# Side-chain changes in a minibinder for a restriction endonuclease subunit

The target is restriction endonuclease subunit S from Lachnospiraceae, possibly a single domain of it.

Target sequence: MNKWTYTTLGKISEIITGPFGSQLHQSDYVEQGIPVVMPQDIDNRKVNYASINYVSNEDAIRLERYKTIINDILYARRGDVEKHAFIKEKDNGVLCGTGCLRVRITTSEVEPEFISFFLNREETRKWLVTHAVGTNMPNLNTDILSDVPIAYPLLEEQRRIVQVLNSLDEKIALNSAVNDNLPHQSLMVA

Starting binder sequence: MKEKLKELKKELLKLLDYYFDYQWAKYDASENSDKAKKVKKYYKLFLKQAEKVLKLIEEIEKE

A model of the two together, with the target as the first chain:
């Protein structure tokens, strides 16, 4: 019988808000540059680039503290607060934008992608919606995210679960690419 | 094949959810003995869902 750990997201991660309006204005957006992830760009554990905003390299240097690295998790602070994006190699270096929160796993006891799958559970998504603040537009903050209940098995089991789920996602993507005429490289796992 | 693989993913995620619910129930029961009924409930749901996942895998293997 495997031992399980029961804790909260804040005890296993560092959580920061994205820049506030005084640090990043709409006038700073450019047509090409470094992507900035906003709430509307988060979809089903992925970053959606279709309508994403960009900032210049100069502004990205100024906003360096909001850059993501591989295995970061981005949450929408408003609206669909239960949704997140998991930062993979292809996303490395996108900025956590205004209206988002960045979660960075800080312990070696967990596989960050396991935590991403755990956070996408219906129970956790419901927890986030019910604990968000606001009547018409739910609002999420670092304190609420820090309190998300987390449970995990030993690291080896976490990695096996992640491997199974990612292998299935890869197989679904390959079958979609074959059926839709041309392969899409963006969904393949290296 | 694509639709069956998506269904497999959905049912596998539900299996994992019941496994997590069972683990949480065991943790809660060790903190409060009145919650022991949930341990049995989620274990049964986990086993029933495992049968469903196995049947779906068998269907995919026939293709």
């Amino acid at each position: 019988m495997n031992k399980w750990t029961y804790t909260t997201l804040g005890k296993i991660s560092e959580i920061i808000t994205g820049p506030f309006g005084s640090q990043l204005h709409q006038s700073d957006y450019v047509e090409q540059g470094i992507p900035v992830v906003m709430p509307q760009d988060i979809d089903n554990r992925k970053v959606n680039y279709a309508s994403i905003n960009y900032v210049s390299n100069e502004d990205a240097i100024r906003l360096e503290r909001y850059k993501t690295i591989i295995n970061d998790i981005l949450y929408a602070r408003r609206g669909d607060v239960e949704k997140h994006a998991f930062i993979k190699e292809k996303d490395n270096g996108v900025l956590c934008g205004t209206g988002c929160l960045r979660v960075r796993i800080t312990t070696s006891e967990v596989e960050p992608e396991f935590i991403s799958f755990f956070l996408n559970r219906e129970e956790t998504r419901k927890w986030l919606v019910t604990h968000a603040v606001g009547t018409n537009m739910p609002n999420l903050n670092t304190d609420i995210l820090s309190d998300v209940p987390i449970a995990y098995p030993l690291l080896e089991e976490q990695r096996r679960i992640v491997q199974v789920l990612n292998s299935l996602d890869e197989k679904i993507a390959l079958n979609s690419a074959v059926n839709d005429n041309l392969p899409h490289q963006s969904l393949m796992v290296a | 094949m694509k639709e069956k693989l998506k269904e497999l993913k959905k049912e596998l995620l539900k299996l994992l959810d019941y496994y997590f619910d069972y683990q949480w129930a065991k943790y809660d029961a060790s903190e409060n003995s009145d919650k022991a009924k949930k341990v049995k409930k989620y274990y049964k749901l986990f086993l029933k869902q495992a049968e469903k996942v196995l049947k779906l895998i068998e269907e995919i293997e026939k293709e």

Nothing here was measured in a lab: every structure and every effect is a computed prediction.

## Tyr27→Asp

Q: Tyr27, in the binder's first helix, rests against target Tyr6. Can aspartate take its place?

A: The change is predicted to be severely damaging, and the starting design stays. The mutant cannot be placed reliably on the target. A short, charged side chain is probably a poor partner for the tyrosine ring.

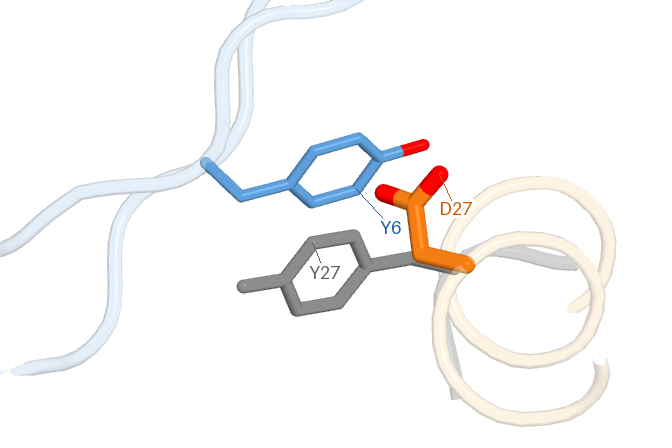
Tyr27→Asp near target Tyr6, overlaid on the earlier design's pose, with the old side chain gray, the new one orange and target residues blue. Here and below, any dashes link polar atoms that lie close in one sampled model; only those that persist from model to model count as bonds in the text.

## Gln23→His

Q: Binder Gln23 touches target Trp4 and makes a backbone hydrogen bond with target Tyr6. What does histidine do here?

A: The modelled interaction gets stronger, making this the best design so far. His23 keeps those contacts and adds a hydrogen bond to Trp4. A polar ring may suit a site that rewards both packing and hydrogen bonding.

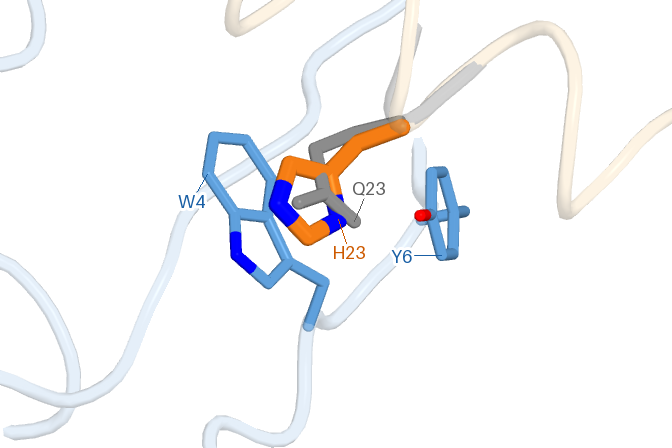
Gln23→His with target Trp4 and Tyr6.

## Lys2→Leu

Q: At the start of the binder's first helix, Lys2 lies against target Ser176. How does leucine compare?

A: Leucine is predicted to boost binding and is carried forward. It still touches Ser176 and also reaches target Ile172 and Asn175, probably extending the nonpolar contact along the target helix.

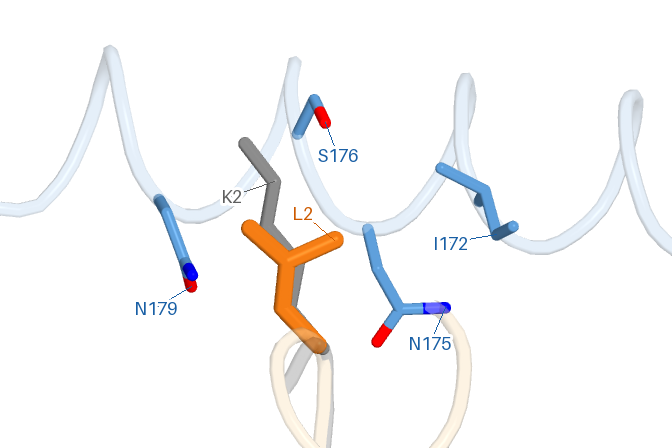
Lys2→Leu with target Ile172, Asn175, Ser176 and Asn179.

## Trp24→Leu

Q: Binder Trp24 spans target Tyr6, Pro149, Ile150 and Ala151. What happens with the smaller leucine?

A: This mutant is disfavored by the calculation, so Trp24 stays. Leu24 keeps Ala151 and gains target Phe118 but loses the rest, and binder Asp17 loses its salt bridge to target Arg121. Leucine seems unable to cover the patch as a broad ring does.

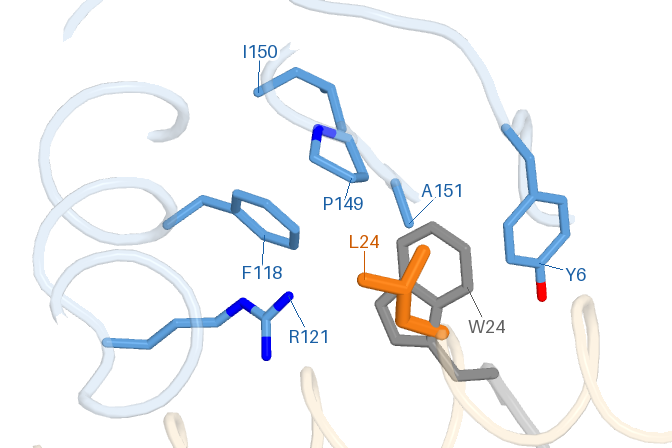
Trp24→Leu with target Tyr6, Phe118, Arg121 and Pro149 through Ala151.

## Lys6→Leu, Phe20→Ile, Trp24→Phe and Ala36→Glu

Q: Binder Lys6 touches target Ile172, Phe20 meets target Trp4, Phe114, Phe118 and Arg121, and Trp24 covers the patch around target Pro149. Ala36, in the second helix, has no lasting target contact. How do leucine, isoleucine, phenylalanine and glutamate fare in these respective places?

A: The combination is computed to be favorable and becomes the best design so far. Leu6 stays on Ile172, Ile20 gives up only Phe114, and Phe24 adds Phe118 to tryptophan's partners. Glu36 remains off the interface. The nonpolar surfaces may fit better, but this mutant cannot show which change is responsible.

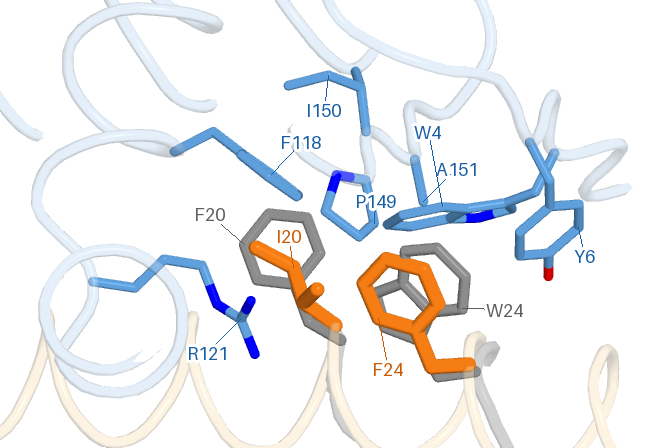
Trp24→Phe and Phe20→Ile with target Trp4, Tyr6, Phe118, Arg121 and Pro149 through Ala151.

## Leu13→Pro, Tyr19→His, Asp21→Phe and His23→Gln

Q: Binder Leu13 touches target Leu165, and Asp21 forms a salt bridge with target Arg121. Tyr19 and His23 both lean on target Trp4, with Tyr19 hydrogen-bonded to target Glu157. What follows from all four changes?

A: The modelled interaction gets much weaker, and none is kept. Pro13 leaves Leu165, His19 loses Glu157, and Phe21 trades the salt bridge for contact with target Glu123. Gln23 still holds Trp4. Proline may also distort the helix, though the blame cannot be divided.

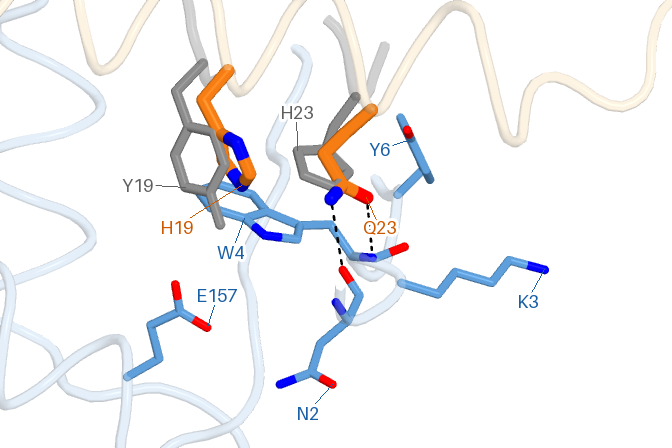
His23→Gln and Tyr19→His with target Asn2, Lys3, Trp4, Tyr6 and Glu157.

## Tyr27→Phe

Q: Binder Tyr27 sits against target Tyr6. Does it matter if phenylalanine removes its hydroxyl group?

A: The change is predicted to be tolerated, with no clear gain, so Tyr27 stays. Phe27 makes the same contact. Taken with the aspartate mutant, this suggests that the ring is what counts.

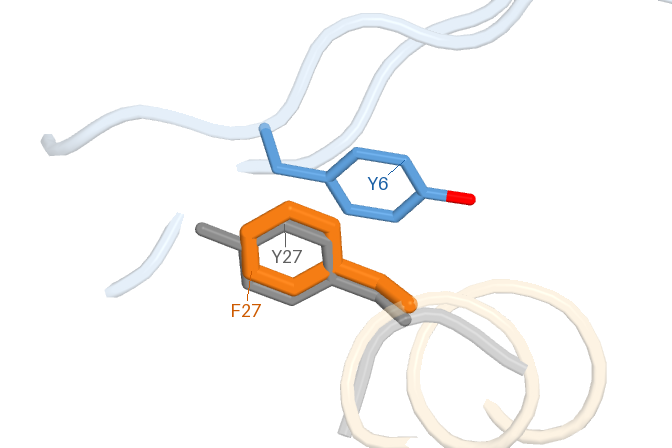
Tyr27→Phe with target Tyr6.

## Leu2→Lys

Q: Binder Leu2 now touches target Ile172 and Asn175. What does restoring lysine do in this design?

A: The reversal is predicted to diminish binding, and Leu2 is retained. Lys2 hydrogen-bonds to target Ser176 but loses both of leucine's partners. That bond, probably exposed to water, seems worth less than the packing it replaces.

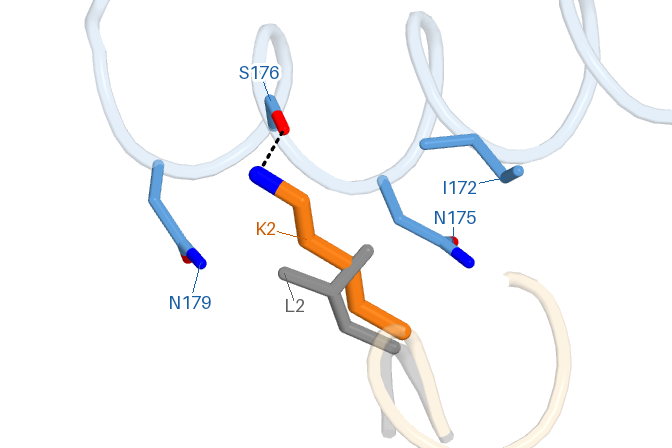
Leu2→Lys with target Ile172, Asn175, Ser176 and Asn179.

## Phe24→Trp

Q: Binder Phe24 contacts target Tyr6, Phe118 and Pro149 through Ala151. How does the original tryptophan compare?

A: The calculation finds little difference, and Phe24 stays. Trp24 keeps Tyr6, Pro149 and Ala151 while missing Phe118 and Ile150. Either ring apparently serves, so the earlier four-change gain probably owed more to the other changes.

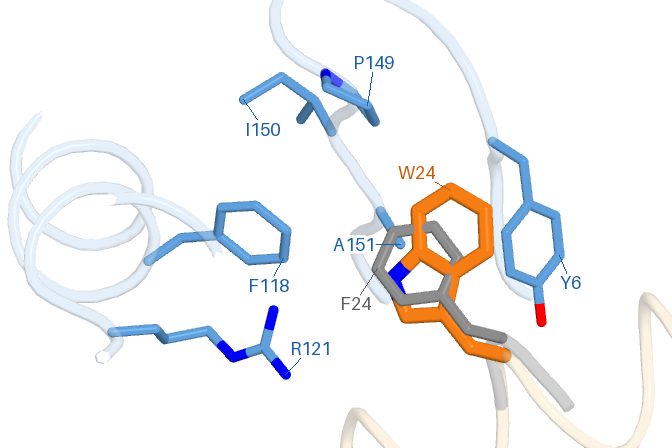
Phe24→Trp with target Tyr6, Phe118, Arg121 and Pro149 through Ala151.

## Asp21→Trp

Q: Binder Asp21 pairs with the positive charge of target Arg121. What if a large aromatic side chain sits here?

A: Tryptophan is computed to be unfavorable and is dropped. It lies against target Glu123, and the salt bridge is gone. Extra bulk apparently cannot make up for the charge pair.

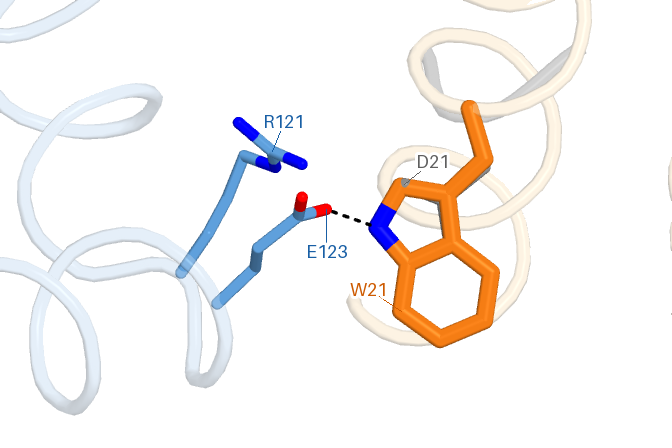
Asp21→Trp with target Arg121 and Glu123.

## Leu2→Trp, Leu5→Lys, Lys9→Arg and Phe24→Met

Q: Binder Leu2, Leu5 and Lys9 surround target Ile172, with Lys9 also salt-bridged to target Asp169. Phe24 covers the patch around target Pro149. How does the design respond to these four changes?

A: The mutant is strongly disfavored by the calculation and set aside. No dependable bound arrangement emerges. A charge at position 5 and the missing ring at 24 are plausible causes, but neither is isolated.

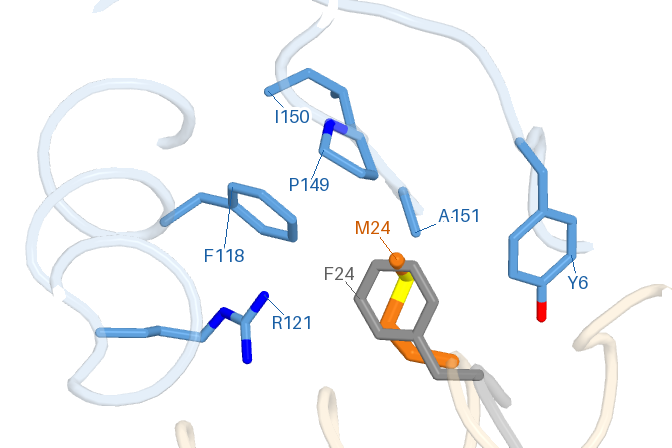
Phe24→Met with target Tyr6, Phe118, Arg121 and Pro149 through Ala151.

## Leu5→Ile, Leu8→Lys, Ile20→Val and Phe24→Ile

Q: Binder Leu5 touches target Lys171, Ile172 and Asn175, and Leu8 touches target Leu168. Ile20 and Phe24 share target Phe118. What comes of changing all four?

A: Predicted binding falls sharply, so the best design so far stands. The mutant's position on the target is uncertain. Lys8 would bring charge to a nonpolar contact, and the smaller Val20 and Ile24 could leave gaps, though their separate effects are unknown.

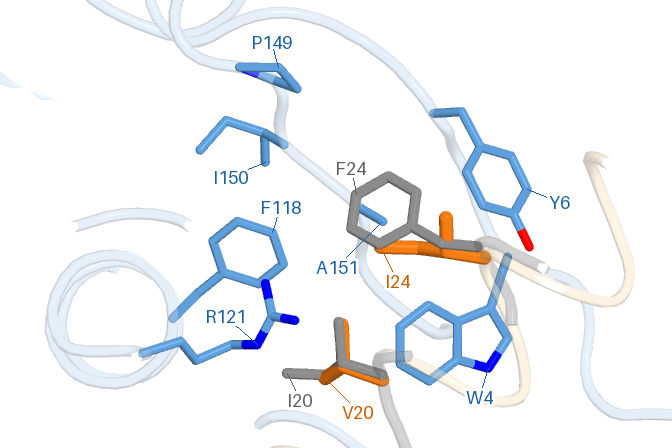
Phe24→Ile and Ile20→Val with target Trp4, Tyr6, Phe118, Arg121 and Pro149 through Ala151.

## Leu13→Ile

Q: Binder Leu13 rests on target Leu165. Is its isomer, isoleucine, interchangeable with it?

A: The modelled interaction gets weaker, and Leu13 stays. Ile13 makes no consistent contact with the target. Isoleucine branches nearer the backbone, which may keep it from reaching Leu165.

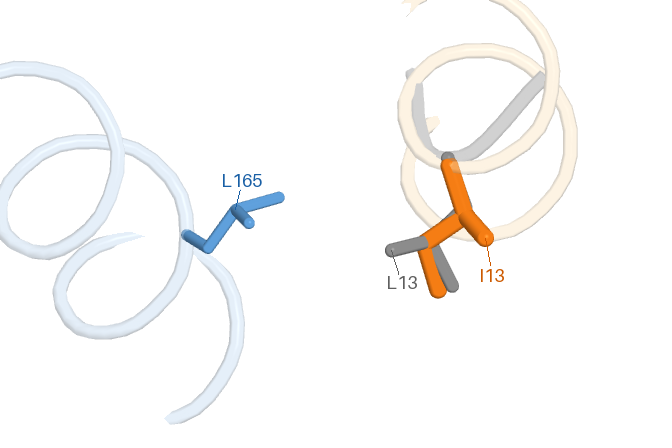
Leu13→Ile with target Leu165.

## Leu13→Met

Q: What if methionine replaces binder Leu13 opposite target Leu165?

A: The swap is computed to be about neutral and is not adopted. Met13 holds Leu165 and also touches target Phe117, without a clear benefit. Its flexible chain probably supplies the reach that isoleucine lacks.

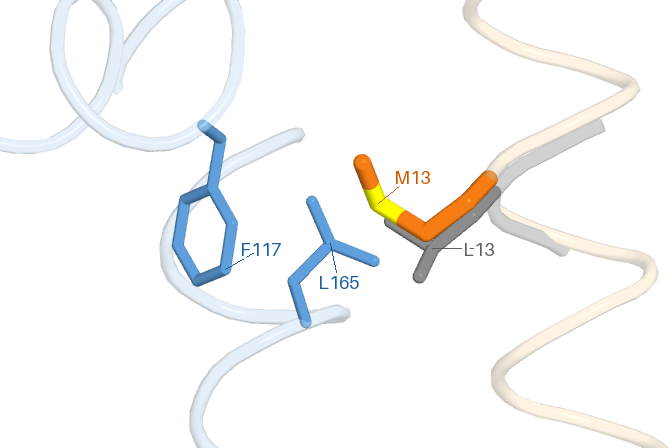
Leu13→Met with target Phe117 and Leu165.

## Leu2→Asn, Leu5→Lys, Tyr19→Arg and Phe24→Ile

Q: Binder Leu2 and Leu5 flank target Ile172, Tyr19 contacts target Trp4 and Glu157, and Phe24 lies over target Pro149. How do these four replacements fare together?

A: They are predicted to be highly damaging and are discarded. The calculation settles on no trustworthy complex. Losing nonpolar surface toward both ends of the interface could explain this, but no one change can be singled out.

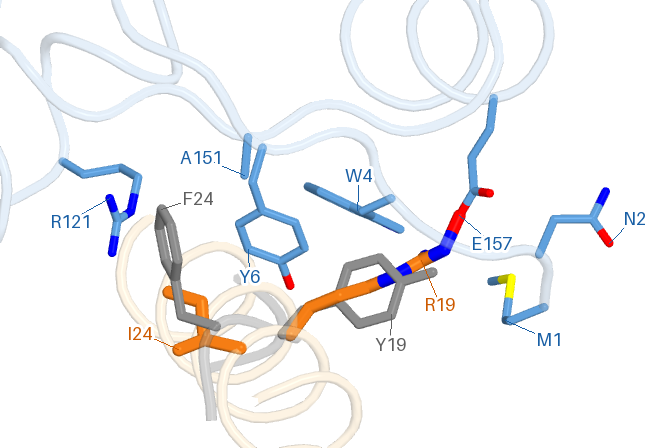
Phe24→Ile and Tyr19→Arg with target Met1, Asn2, Trp4, Tyr6, Arg121, Ala151 and Glu157.

## Asp21→Glu

Q: Binder Asp21 is salt-bridged to target Arg121. What does the longer glutamate do?

A: Predicted binding is essentially unchanged, and Asp21 remains. Glu21 keeps the salt bridge and touches target Glu123, whose like charge may offset any gain.

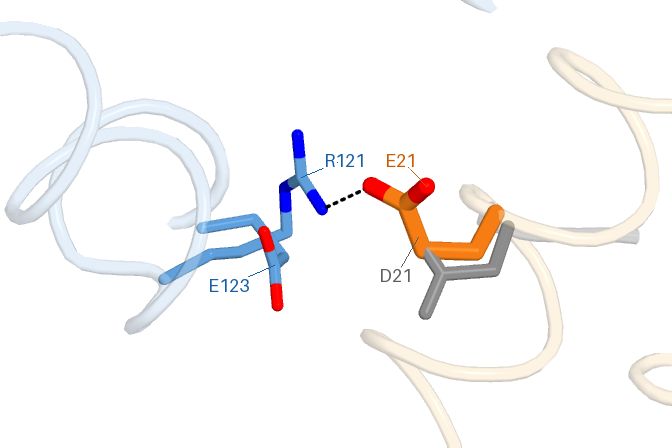
Asp21→Glu with target Arg121 and Glu123.

## The best design

The best design overall carries Lys2→Leu, Lys6→Leu, Phe20→Ile, Gln23→His, Trp24→Phe and Ala36→Glu. It is predicted to bind far better than the start, with a confidently modelled interface.

Final binder sequence: MLEKLLELKKELLKLLDYYIDYHFAKYDASENSDKEKKVKKYYKLFLKQAEKVLKLIEEIEKE

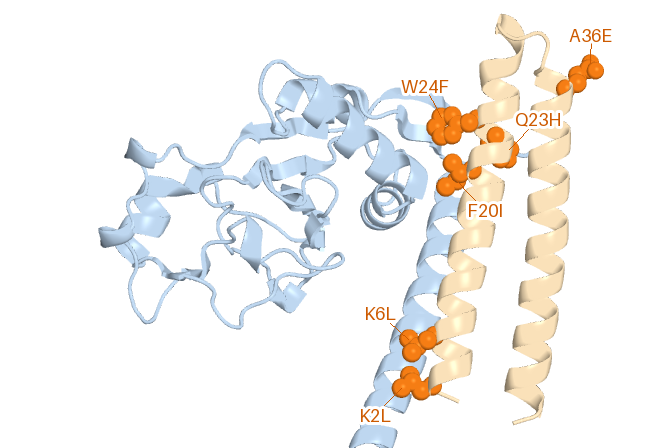
The whole final complex, with the target pale blue, the binder pale orange and side chains that differ from the start as orange spheres.

## What this target wants

The binder's first helix carries the interface. The predictions favor a nonpolar stripe along the target helix from Ile161 to Asn175, supplied by leucines at binder positions 2, 5, 6, 8, 12, 13 and 16. Leucine is preferred to lysine at 2, and position 13 accepts leucine or methionine. The other leucines are supported only by their contacts or by combined changes.

Farther along, the calculation favors histidine over glutamine at 23, beside target Trp4, and aromatic rings at 24 and 27, by target Tyr6. Position 21 does best with aspartate or glutamate facing target Arg121. The best model also pairs binder Lys9 with target Asp169, Asp17 with target Arg121, Tyr19 with target Glu157, and Ile20 with target Trp4 and Phe118, though none was changed alone.

The predictions argue against isoleucine at 13, tryptophan at 21, leucine at 24 and aspartate at 27. Lysine at 5 or 8 and proline at 13 also look risky, but they appear only alongside other changes.